The target is an RNA-binding protein from Bacillota.

Target sequence: MEVIKLRDEFIKLGQALKAANLVGSGVEAKMVIQDGEVLVNGEVCTQRGKKLYSGDTVTFADQTIKIEE

Starting antibody Fv, numbered sequentially along each chain: VH: EVQLQQSGAELVRAGSSVKMSCKASGYTSTEYFMNWVKQRPGQGLEWIGYIFAELGRTKYNEKFKGKTTLTVDKSSSTAYMQLRSLTSEDSAVYFCARRDLDSSPYGFDYWGQGTTLTVSS VL: DIQMTQTTSSLSASLGDRVTISCRASQDIENLLNWYQQKPDGTVKLLIYYADNLQSGVPSRFSGSGSGTDYSLTISNLEQEDIATYFCQQGYPGLRTFGGGTKLEIK

The two are predicted to dock like this:
């Protein structure tokens, strides 16, 4: 499980996907999120600006990343 | 006003290929999904797949992989669907249907008028 | 694959009636459910998206409800122009699937 370390209180979903190299651009992040391909804590999330805090998980393309402080 | 204009009816022989078009007008952004939907006579709707115009990224219903190729010409706002190795099972009305990335997150908000394909033996 | 079931294939009602059309998903689709109207001439338009959001330009007599696996489209005060076939469609990740349709007729 890949880990994204927080620099701030939270990271937005689209930023997390880019930081984990799961997407190549902001447009791609927006596209896959809006297509319903991304899970946050096991549930579909279509909000690119969803705030992710320590302990949250993101799943896309058969990979899961965890957000940690 | 967004309009989707599809190419005209096709009568083709089994075993051949066909390429139909869907031209979008009244919309300047390339951040949209163009979906394609099959409707056989007297039957329901079956999703074929989409192409995301800005990136050319496609997703296909597994049943149509190998049968179908989706492409887009961004400069002319025209999406294309090619069907190959045609059989009588491919005889149907084919719709293009748009989903805008920003305005309607899951619904196909504009539909073309449909292209009727008839495959003769 | 997620199966979408519309158990009622055909429905007759009178002008002014309230009708309800049901749609069931084979698994929880988290409100990723749309409704479409196909007129007798074949034209299709979006009515409801994300289970209960009314599409712009659609009369307020149309409404959507439901969650999880069970969803409904309600038409209040039925009008002649509502003669059509109604399809539900799920947009859960991956494959998009449609219900089999419910044909509405005015008796």

All structures and changes in binding here are computed, not measured.

Had the starting design carried heavy-chain Phe33→Met and light-chain Pro93→Gly, would it hold the target more firmly?

Prediction: Yes, more firmly. Heavy-chain Met33 rests against target Met31 and Asp35, as the phenylalanine did. In light-chain CDR3, Pro93 lay against target Gly36 and Val44; now Gly93 and its neighbour Gly94 both form backbone hydrogen bonds with target Gly36. Removing proline frees a backbone NH and loosens the loop, which may outweigh heavy-chain Tyr50 and Lys59 losing contact with target Asp35. Neither change is tested alone, and both enter the reference, the best design so far.

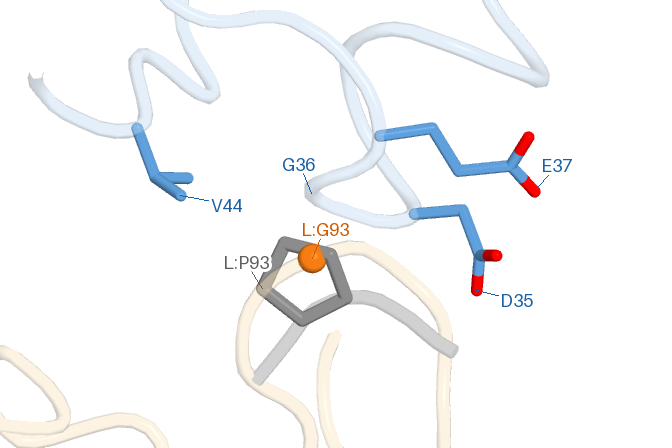
Light-chain Pro93→Gly near target Gly36 and Val44, with the old side chain gray, the new one orange and target residues blue. Only one of the repeated predictions is pictured each time, with dashes for its possible hydrogen bonds; the text goes by what most predictions agree on, which may be fewer bonds.

What is the expected affinity change for heavy-chain Arg57→Lys?

Prediction: None to speak of. In CDR2, the arginine forms salt bridges with target Glu28 and Glu37 and leans on target Met31 and Val32. Lysine keeps only the Glu28 bridge, so a positive charge there may be enough. The reference stays.

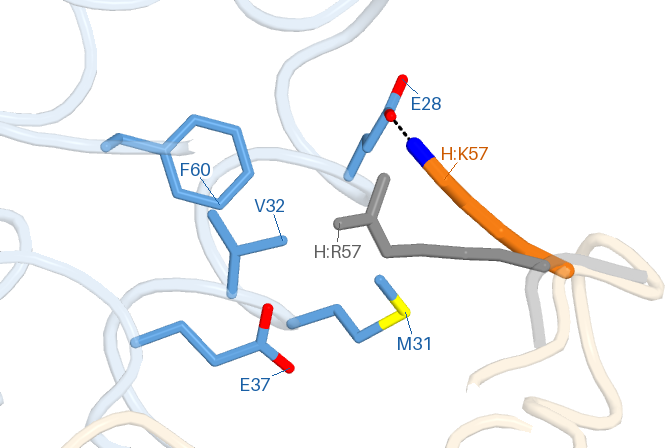
Heavy-chain Arg57→Lys with target Glu28, Met31, Val32 and Glu37.

Quick check on heavy-chain Lys59→Gly with Leu101→Glu: gain, loss, or wash?

Prediction: Loss. Glycine gives up the lysine's salt bridge to target Glu37. In heavy-chain CDR3, Leu101 lay against target Lys30 and Met31 and hydrogen-bonded through its backbone to target Gln34; glutamate meets only target Val27, and the binder shifts. A charge on this largely greasy helix face is plausibly costly, though either change could be responsible. Both are dropped.

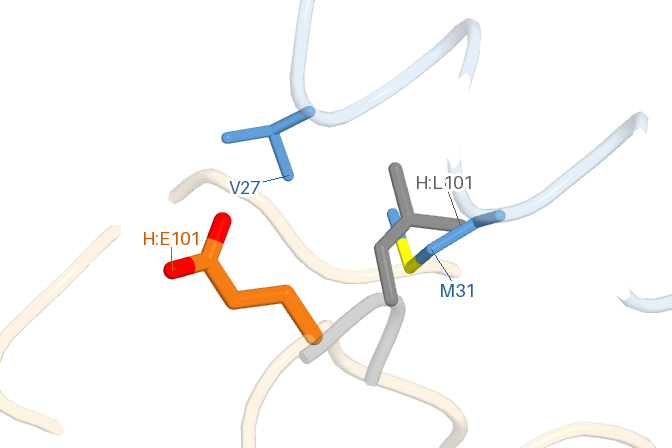
Heavy-chain Leu101→Glu near target Val27 and Met31, with the old binder laid onto the new pose.

Would heavy-chain Glu31→Gly with Arg99→Gln tighten the hold?

Prediction: No, it loosens it. In heavy-chain CDR1, Glu31 touched target Val27 and paired with target Lys30. Heavy-chain Arg99, in CDR3, paired with target Asp35 and hydrogen-bonded to the backbone of target Gln34. Neither replacement keeps a steady contact, and losing two salt bridges at once is a likely cause. The reference stands.

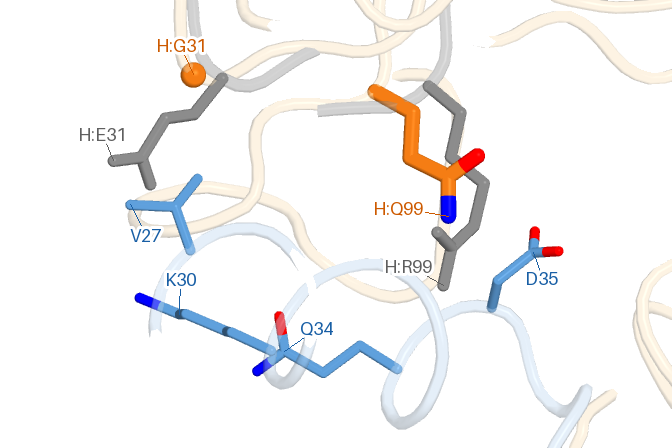
Heavy-chain Arg99→Gln and Glu31→Gly with target Val27, Lys30, Gln34 and Asp35.

How is affinity expected to respond to heavy-chain Glu54→His with Arg99→Ser?

Prediction: A large decrease. The variant cannot be placed reliably on the target, so its contacts are unknown. Heavy-chain Glu54, in CDR2, only grazed target Val27, whereas serine is short and uncharged and is unlikely to replace the arginine's bonds to target Gln34 and Asp35. The pair is discarded.

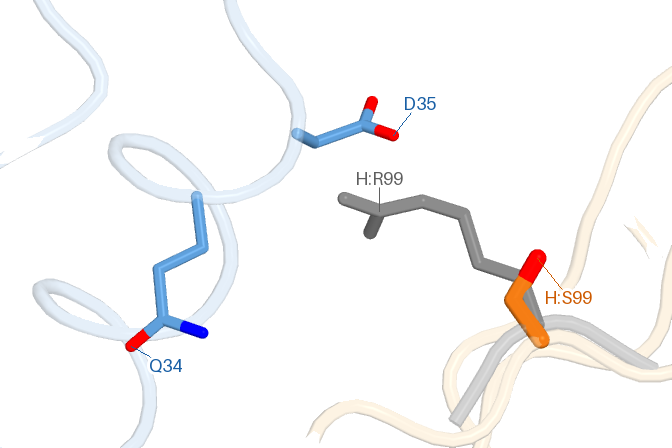
Heavy-chain Arg99→Ser near target Gln34 and Asp35, with the variant laid onto the earlier design's pose.

And heavy-chain Glu54→His alone: gain, loss, or wash?

Prediction: Wash. Histidine sits more fully against target Val27, while heavy-chain Leu101 slips off target Lys30. This points to heavy-chain Ser99, alone or in combination, as the trouble in the previous trial. The reference keeps its glutamate.

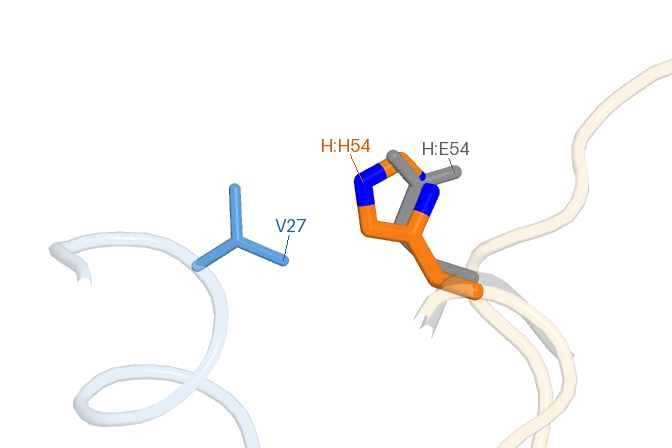
Heavy-chain Glu54→His beside target Val27.

With heavy-chain Arg99→Trp and light-chain Arg96→Ser, would the binder grip more firmly?

Prediction: No, less firmly. Both CDR3 arginines formed salt bridges with target Asp35. Tryptophan covers target Gln34 and Asp35 but brings no charge, and serine makes no lasting contact. Heavy-chain Tyr50 gains a hydrogen bond to that aspartate, apparently a poor substitute for two positive partners. Neither change is kept.

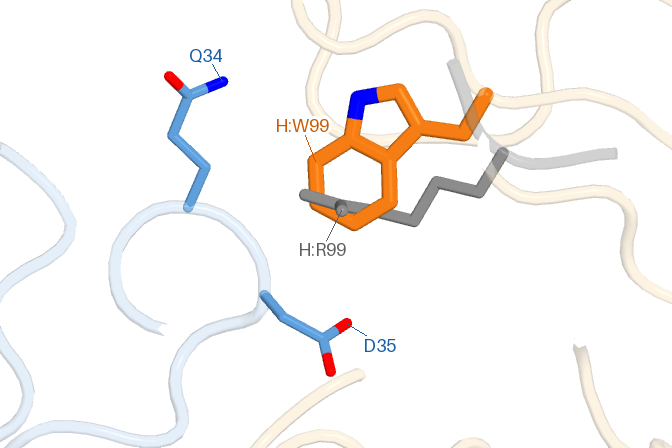
Heavy-chain Arg99→Trp with target Gln34 and Asp35.

What should happen to affinity with heavy-chain Glu31→Phe and Phe52→Trp?

Prediction: A decrease. Heavy-chain Phe31 still touches target Val27 but cannot pair with target Lys30. In CDR2, tryptophan keeps the old ring's contacts with target Val27 and Met31 and adds target Glu28. The extra surface may not repay the lost salt bridge, or the larger ring may fit less well. The reference is unchanged.

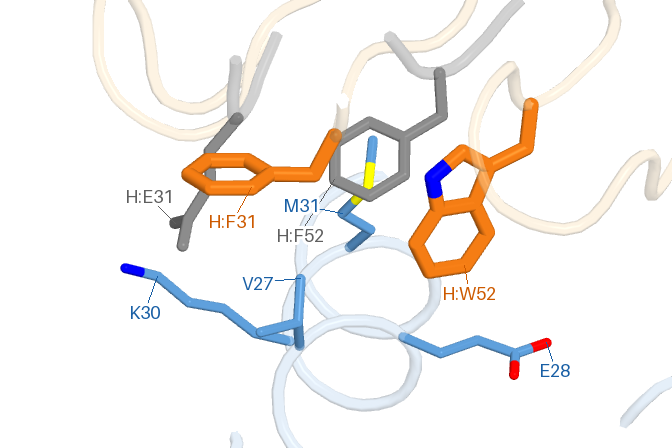
Heavy-chain Phe52→Trp and Glu31→Phe with target Val27, Glu28, Lys30 and Met31.

Is light-chain Gly93→Asn a gain, a loss, or a wash?

Prediction: A wash. Asparagine preserves the backbone hydrogen bond to target Gly36, although light-chain Gly94 loses its own and light-chain Glu30 gains contact with target Val44. Asparagine can adopt many of glycine's backbone shapes, which may explain the tolerance. Glycine stays.

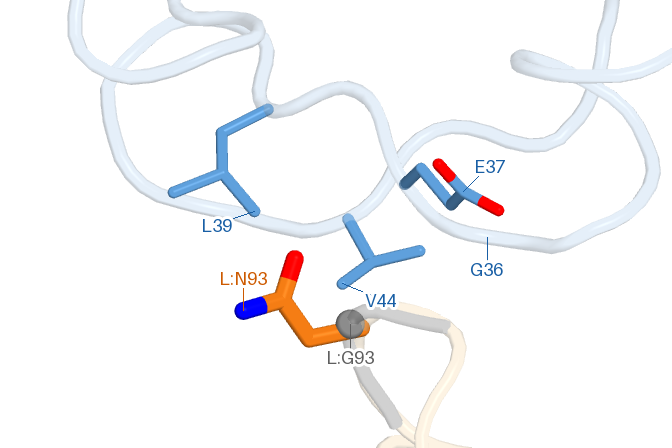
Light-chain Gly93→Asn with target Gly36, Glu37, Leu39 and Val44.

Would the hold be firmer with heavy-chain Phe52→Tyr and light-chain Gly93→Phe?

Prediction: No, weaker. Light-chain Phe93 reaches target Leu39 but gives up the backbone bond to target Gly36. Heavy-chain Tyr52 keeps target Met31 and trades target Val27 for Glu28, while heavy-chain Arg99 loses its bond to target Gln34. A bulky ring may unsettle the light-chain loop, though this trial cannot separate the changes. Both are set aside.

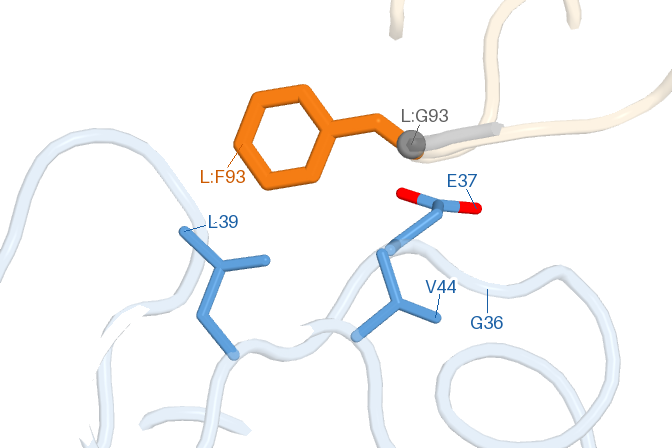
Light-chain Gly93→Phe with target Gly36, Glu37, Leu39 and Val44.

What affinity change is expected from heavy-chain Arg99→Gln alone?

Prediction: Hardly any. Glutamine loses the arginine's bonds and only brushes target Asp35, but heavy-chain Tyr50 steps in with a hydrogen bond, and light-chain Arg96 keeps its salt bridge. The earlier loss with heavy-chain Glu31→Gly therefore seems to come from that glycine or from the combination. The reference retains arginine.

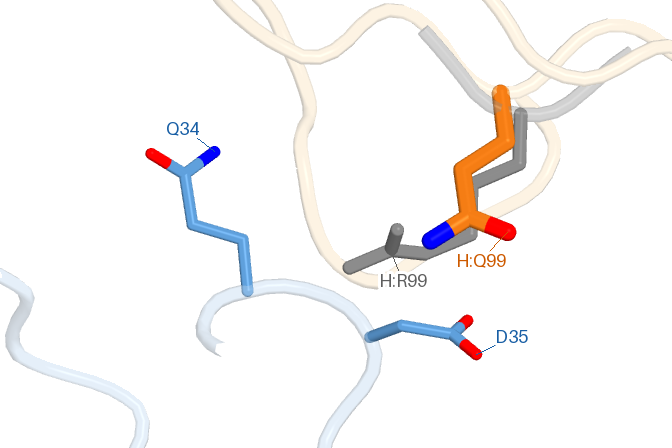
Heavy-chain Arg99→Gln with target Gln34 and Asp35.

Heavy-chain Tyr50→Glu with Leu101→Met: gain, loss, or wash?

Prediction: A large loss, with no trustworthy model of the complex. Heavy-chain Tyr50, in CDR2, lay against target Met31 and hydrogen-bonded to target Glu37. Glutamate would put a negative charge near target Asp35 and Glu37, so repulsion is a reasonable guess. Methionine is a milder substitute for the leucine on target Lys30 and Met31, but is not tested alone. Neither carries forward.

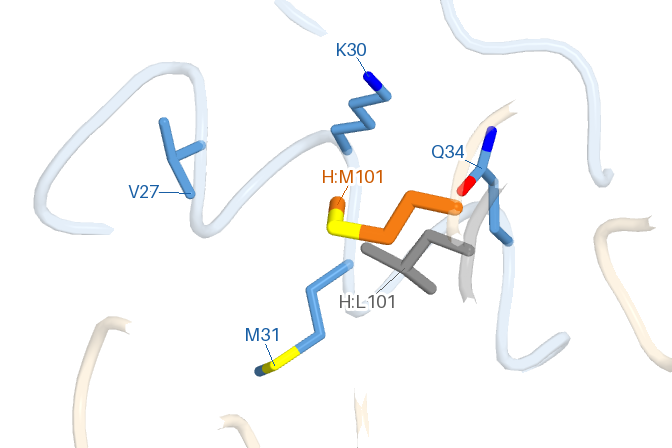
Heavy-chain Leu101→Met with target Val27, Lys30, Met31 and Gln34.

Had light-chain Gly91→Lys and Gly94→Ile been made, would the binder hold on more firmly?

Prediction: No, less firmly. Light-chain Gly91 scarcely met target Asp35; lysine hydrogen-bonds to the backbone of target Gln34, while heavy-chain Arg99 loses its bond there. Isoleucine only skims target Gly36 and Glu37, and both light-chain backbone bonds to target Gly36 disappear. Added bulk probably keeps the loop from lying close. The glycines remain.

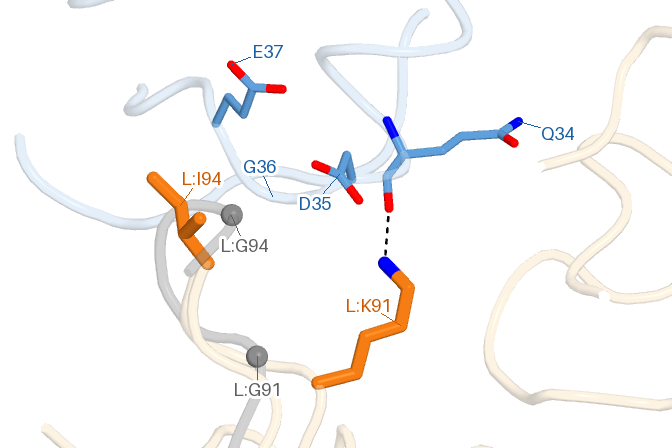
Light-chain Gly94→Ile and Gly91→Lys with target Gln34, Asp35, Gly36 and Glu37.

Which way is affinity expected to move with heavy-chain Glu31→Asp and Phe52→Tyr?

Prediction: Neither way, to speak of. The shorter aspartate leaves target Val27 but keeps the salt bridge to target Lys30, and tyrosine covers target Val27 and Met31 as phenylalanine did. Charge and ring are both preserved, which likely explains the result and casts suspicion on light-chain Phe93 in the earlier tyrosine trial. The reference stands.

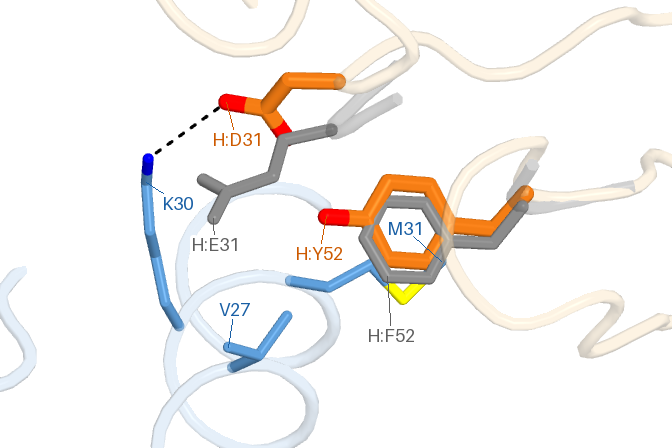
Heavy-chain Phe52→Tyr and Glu31→Asp with target Val27, Lys30 and Met31.

Does heavy-chain Glu54→Trp with Arg99→His make a gain, a loss, or a wash?

Prediction: A loss. Tryptophan finds no stable contact where glutamate grazed target Val27. Histidine gives up the arginine's bonds to target Gln34 and Asp35, staying only faintly in touch with the aspartate. Glutamine tolerated the same losses, but here heavy-chain Tyr50 does not step in, which may be the difference. Both changes are dropped.

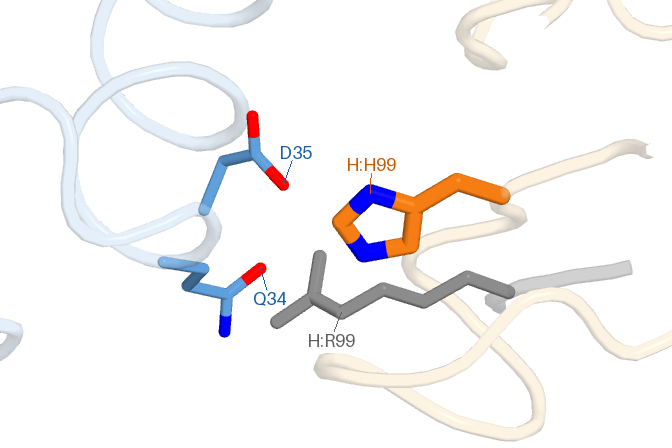
Heavy-chain Arg99→His with target Gln34 and Asp35.

Would heavy-chain Leu55→Phe with Lys59→Asn give a firmer hold?

Prediction: Yes, firmer. In CDR2, leucine lay against target Glu28; phenylalanine instead covers target Gly24 and Ser25, a loop whose small residues may leave room for a flat ring. Asparagine replaces the salt bridge to target Glu37 with a hydrogen bond. The binder shifts, bringing heavy-chain Met33 onto target Val32 and breaking the bridge between heavy-chain Asp102 and target Lys30. Credit cannot be divided, and both changes join the reference.

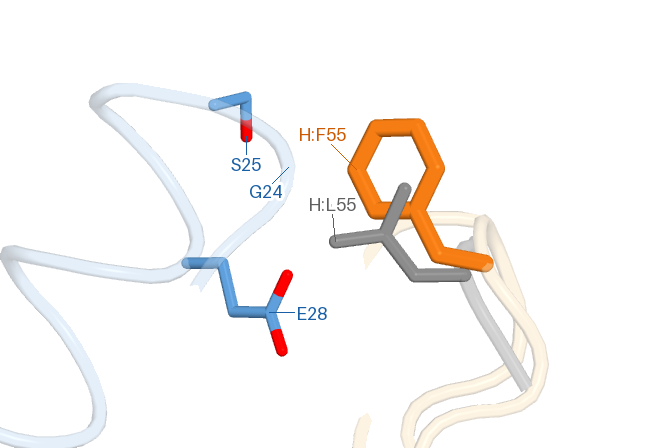
Heavy-chain Leu55→Phe near target Gly24, Ser25 and Glu28, with the old binder laid onto the new pose.

What is the expected effect on affinity of heavy-chain Asn59→His with light-chain Arg96→Asn?

Prediction: A large decrease. Histidine loses the hydrogen bond to target Glu37. Light-chain Arg96 bridged to both target Asp35 and Glu37, and asparagine holds neither. Heavy-chain Tyr106 also lets go of target Asp35. Stripping partners from both acids probably explains the drop, and the reference stays as it is.

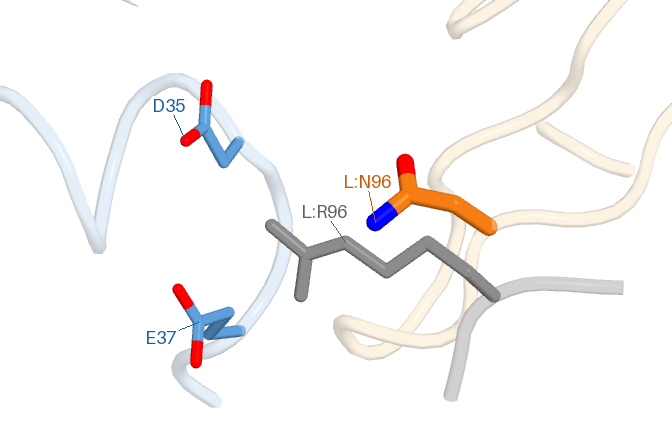
Light-chain Arg96→Asn with target Asp35 and Glu37.

Quick check on heavy-chain Tyr106→Gln: gain, loss, or wash?

Prediction: Gain. This CDR3 tyrosine lay against target Asp35 and hydrogen-bonded to it through its own backbone. Glutamine keeps the contact and bonds to the aspartate's backbone. Heavy-chain Arg99 gains a hydrogen bond to the backbone of target Met31, and light-chain Leu32 reaches target Val44, though light-chain Arg96 loses its bridge to target Glu37. A slimmer polar side chain may let the neighbouring loops settle closer. The change is kept.

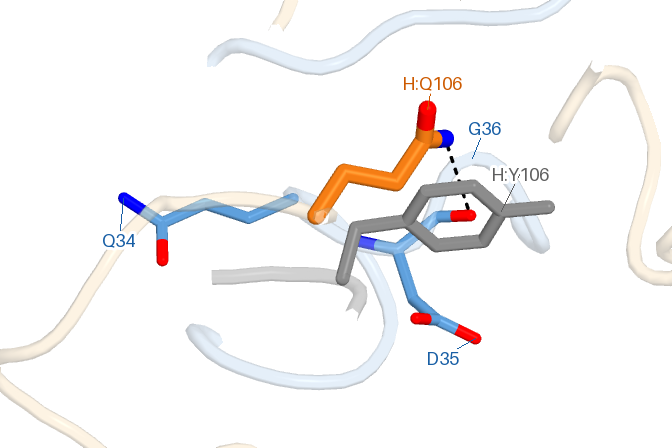
Heavy-chain Tyr106→Gln with target Gln34, Asp35 and Gly36.

The best design overall carries heavy-chain Phe33→Met, Leu55→Phe, Lys59→Asn and Tyr106→Gln, plus light-chain Pro93→Gly. Its interface is modelled with confidence, and it is predicted to bind far better than the start.

Final sequence: VH: EVQLQQSGAELVRAGSSVKMSCKASGYTSTEYMMNWVKQRPGQGLEWIGYIFAEFGRTNYNEKFKGKTTLTVDKSSSTAYMQLRSLTSEDSAVYFCARRDLDSSPQGFDYWGQGTTLTVSS VL: DIQMTQTTSSLSASLGDRVTISCRASQDIENLLNWYQQKPDGTVKLLIYYADNLQSGVPSRFSGSGSGTDYSLTISNLEQEDIATYFCQQGYGGLRTFGGGTKLEIK

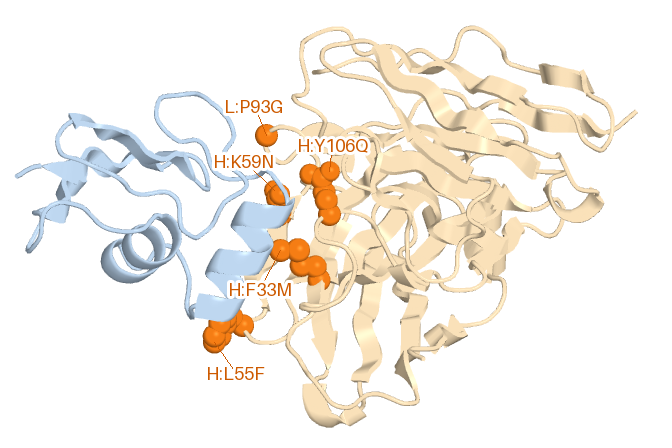
The whole final complex, with the target pale blue, the binder pale orange and side chains that differ from the start as orange spheres.

The predictions favor a binder that meets target Asp35 and Glu37 with positive charges and hydrogen-bond donors: arginines at light-chain 96 and heavy-chain 99, supported by heavy-chain Tyr50, Asn59 and Gln106. Heavy-chain 99 tolerates glutamine, whereas both variants lacking light-chain Arg96 fare worse, each alongside another change.

Over target Val27, Met31 and Val32, they favor hydrophobic side chains such as heavy-chain Met33, Phe52 and Leu101, with heavy-chain Phe55 covering target Gly24 and Ser25 and a positive residue at heavy-chain 57 facing target Glu28. An acid at heavy-chain 31 appears worth keeping, although its bridge to target Lys30 is absent from the final model. At target Gly36, they favor small, flexible residues at light-chain 93 and 94 that allow backbone to bond with backbone.

Judging from paired changes, the predictions argue against bulk in that light-chain loop, acids at heavy-chain 50 or 101, serine at heavy-chain 99, and removing several partners of the target's charged residues at once.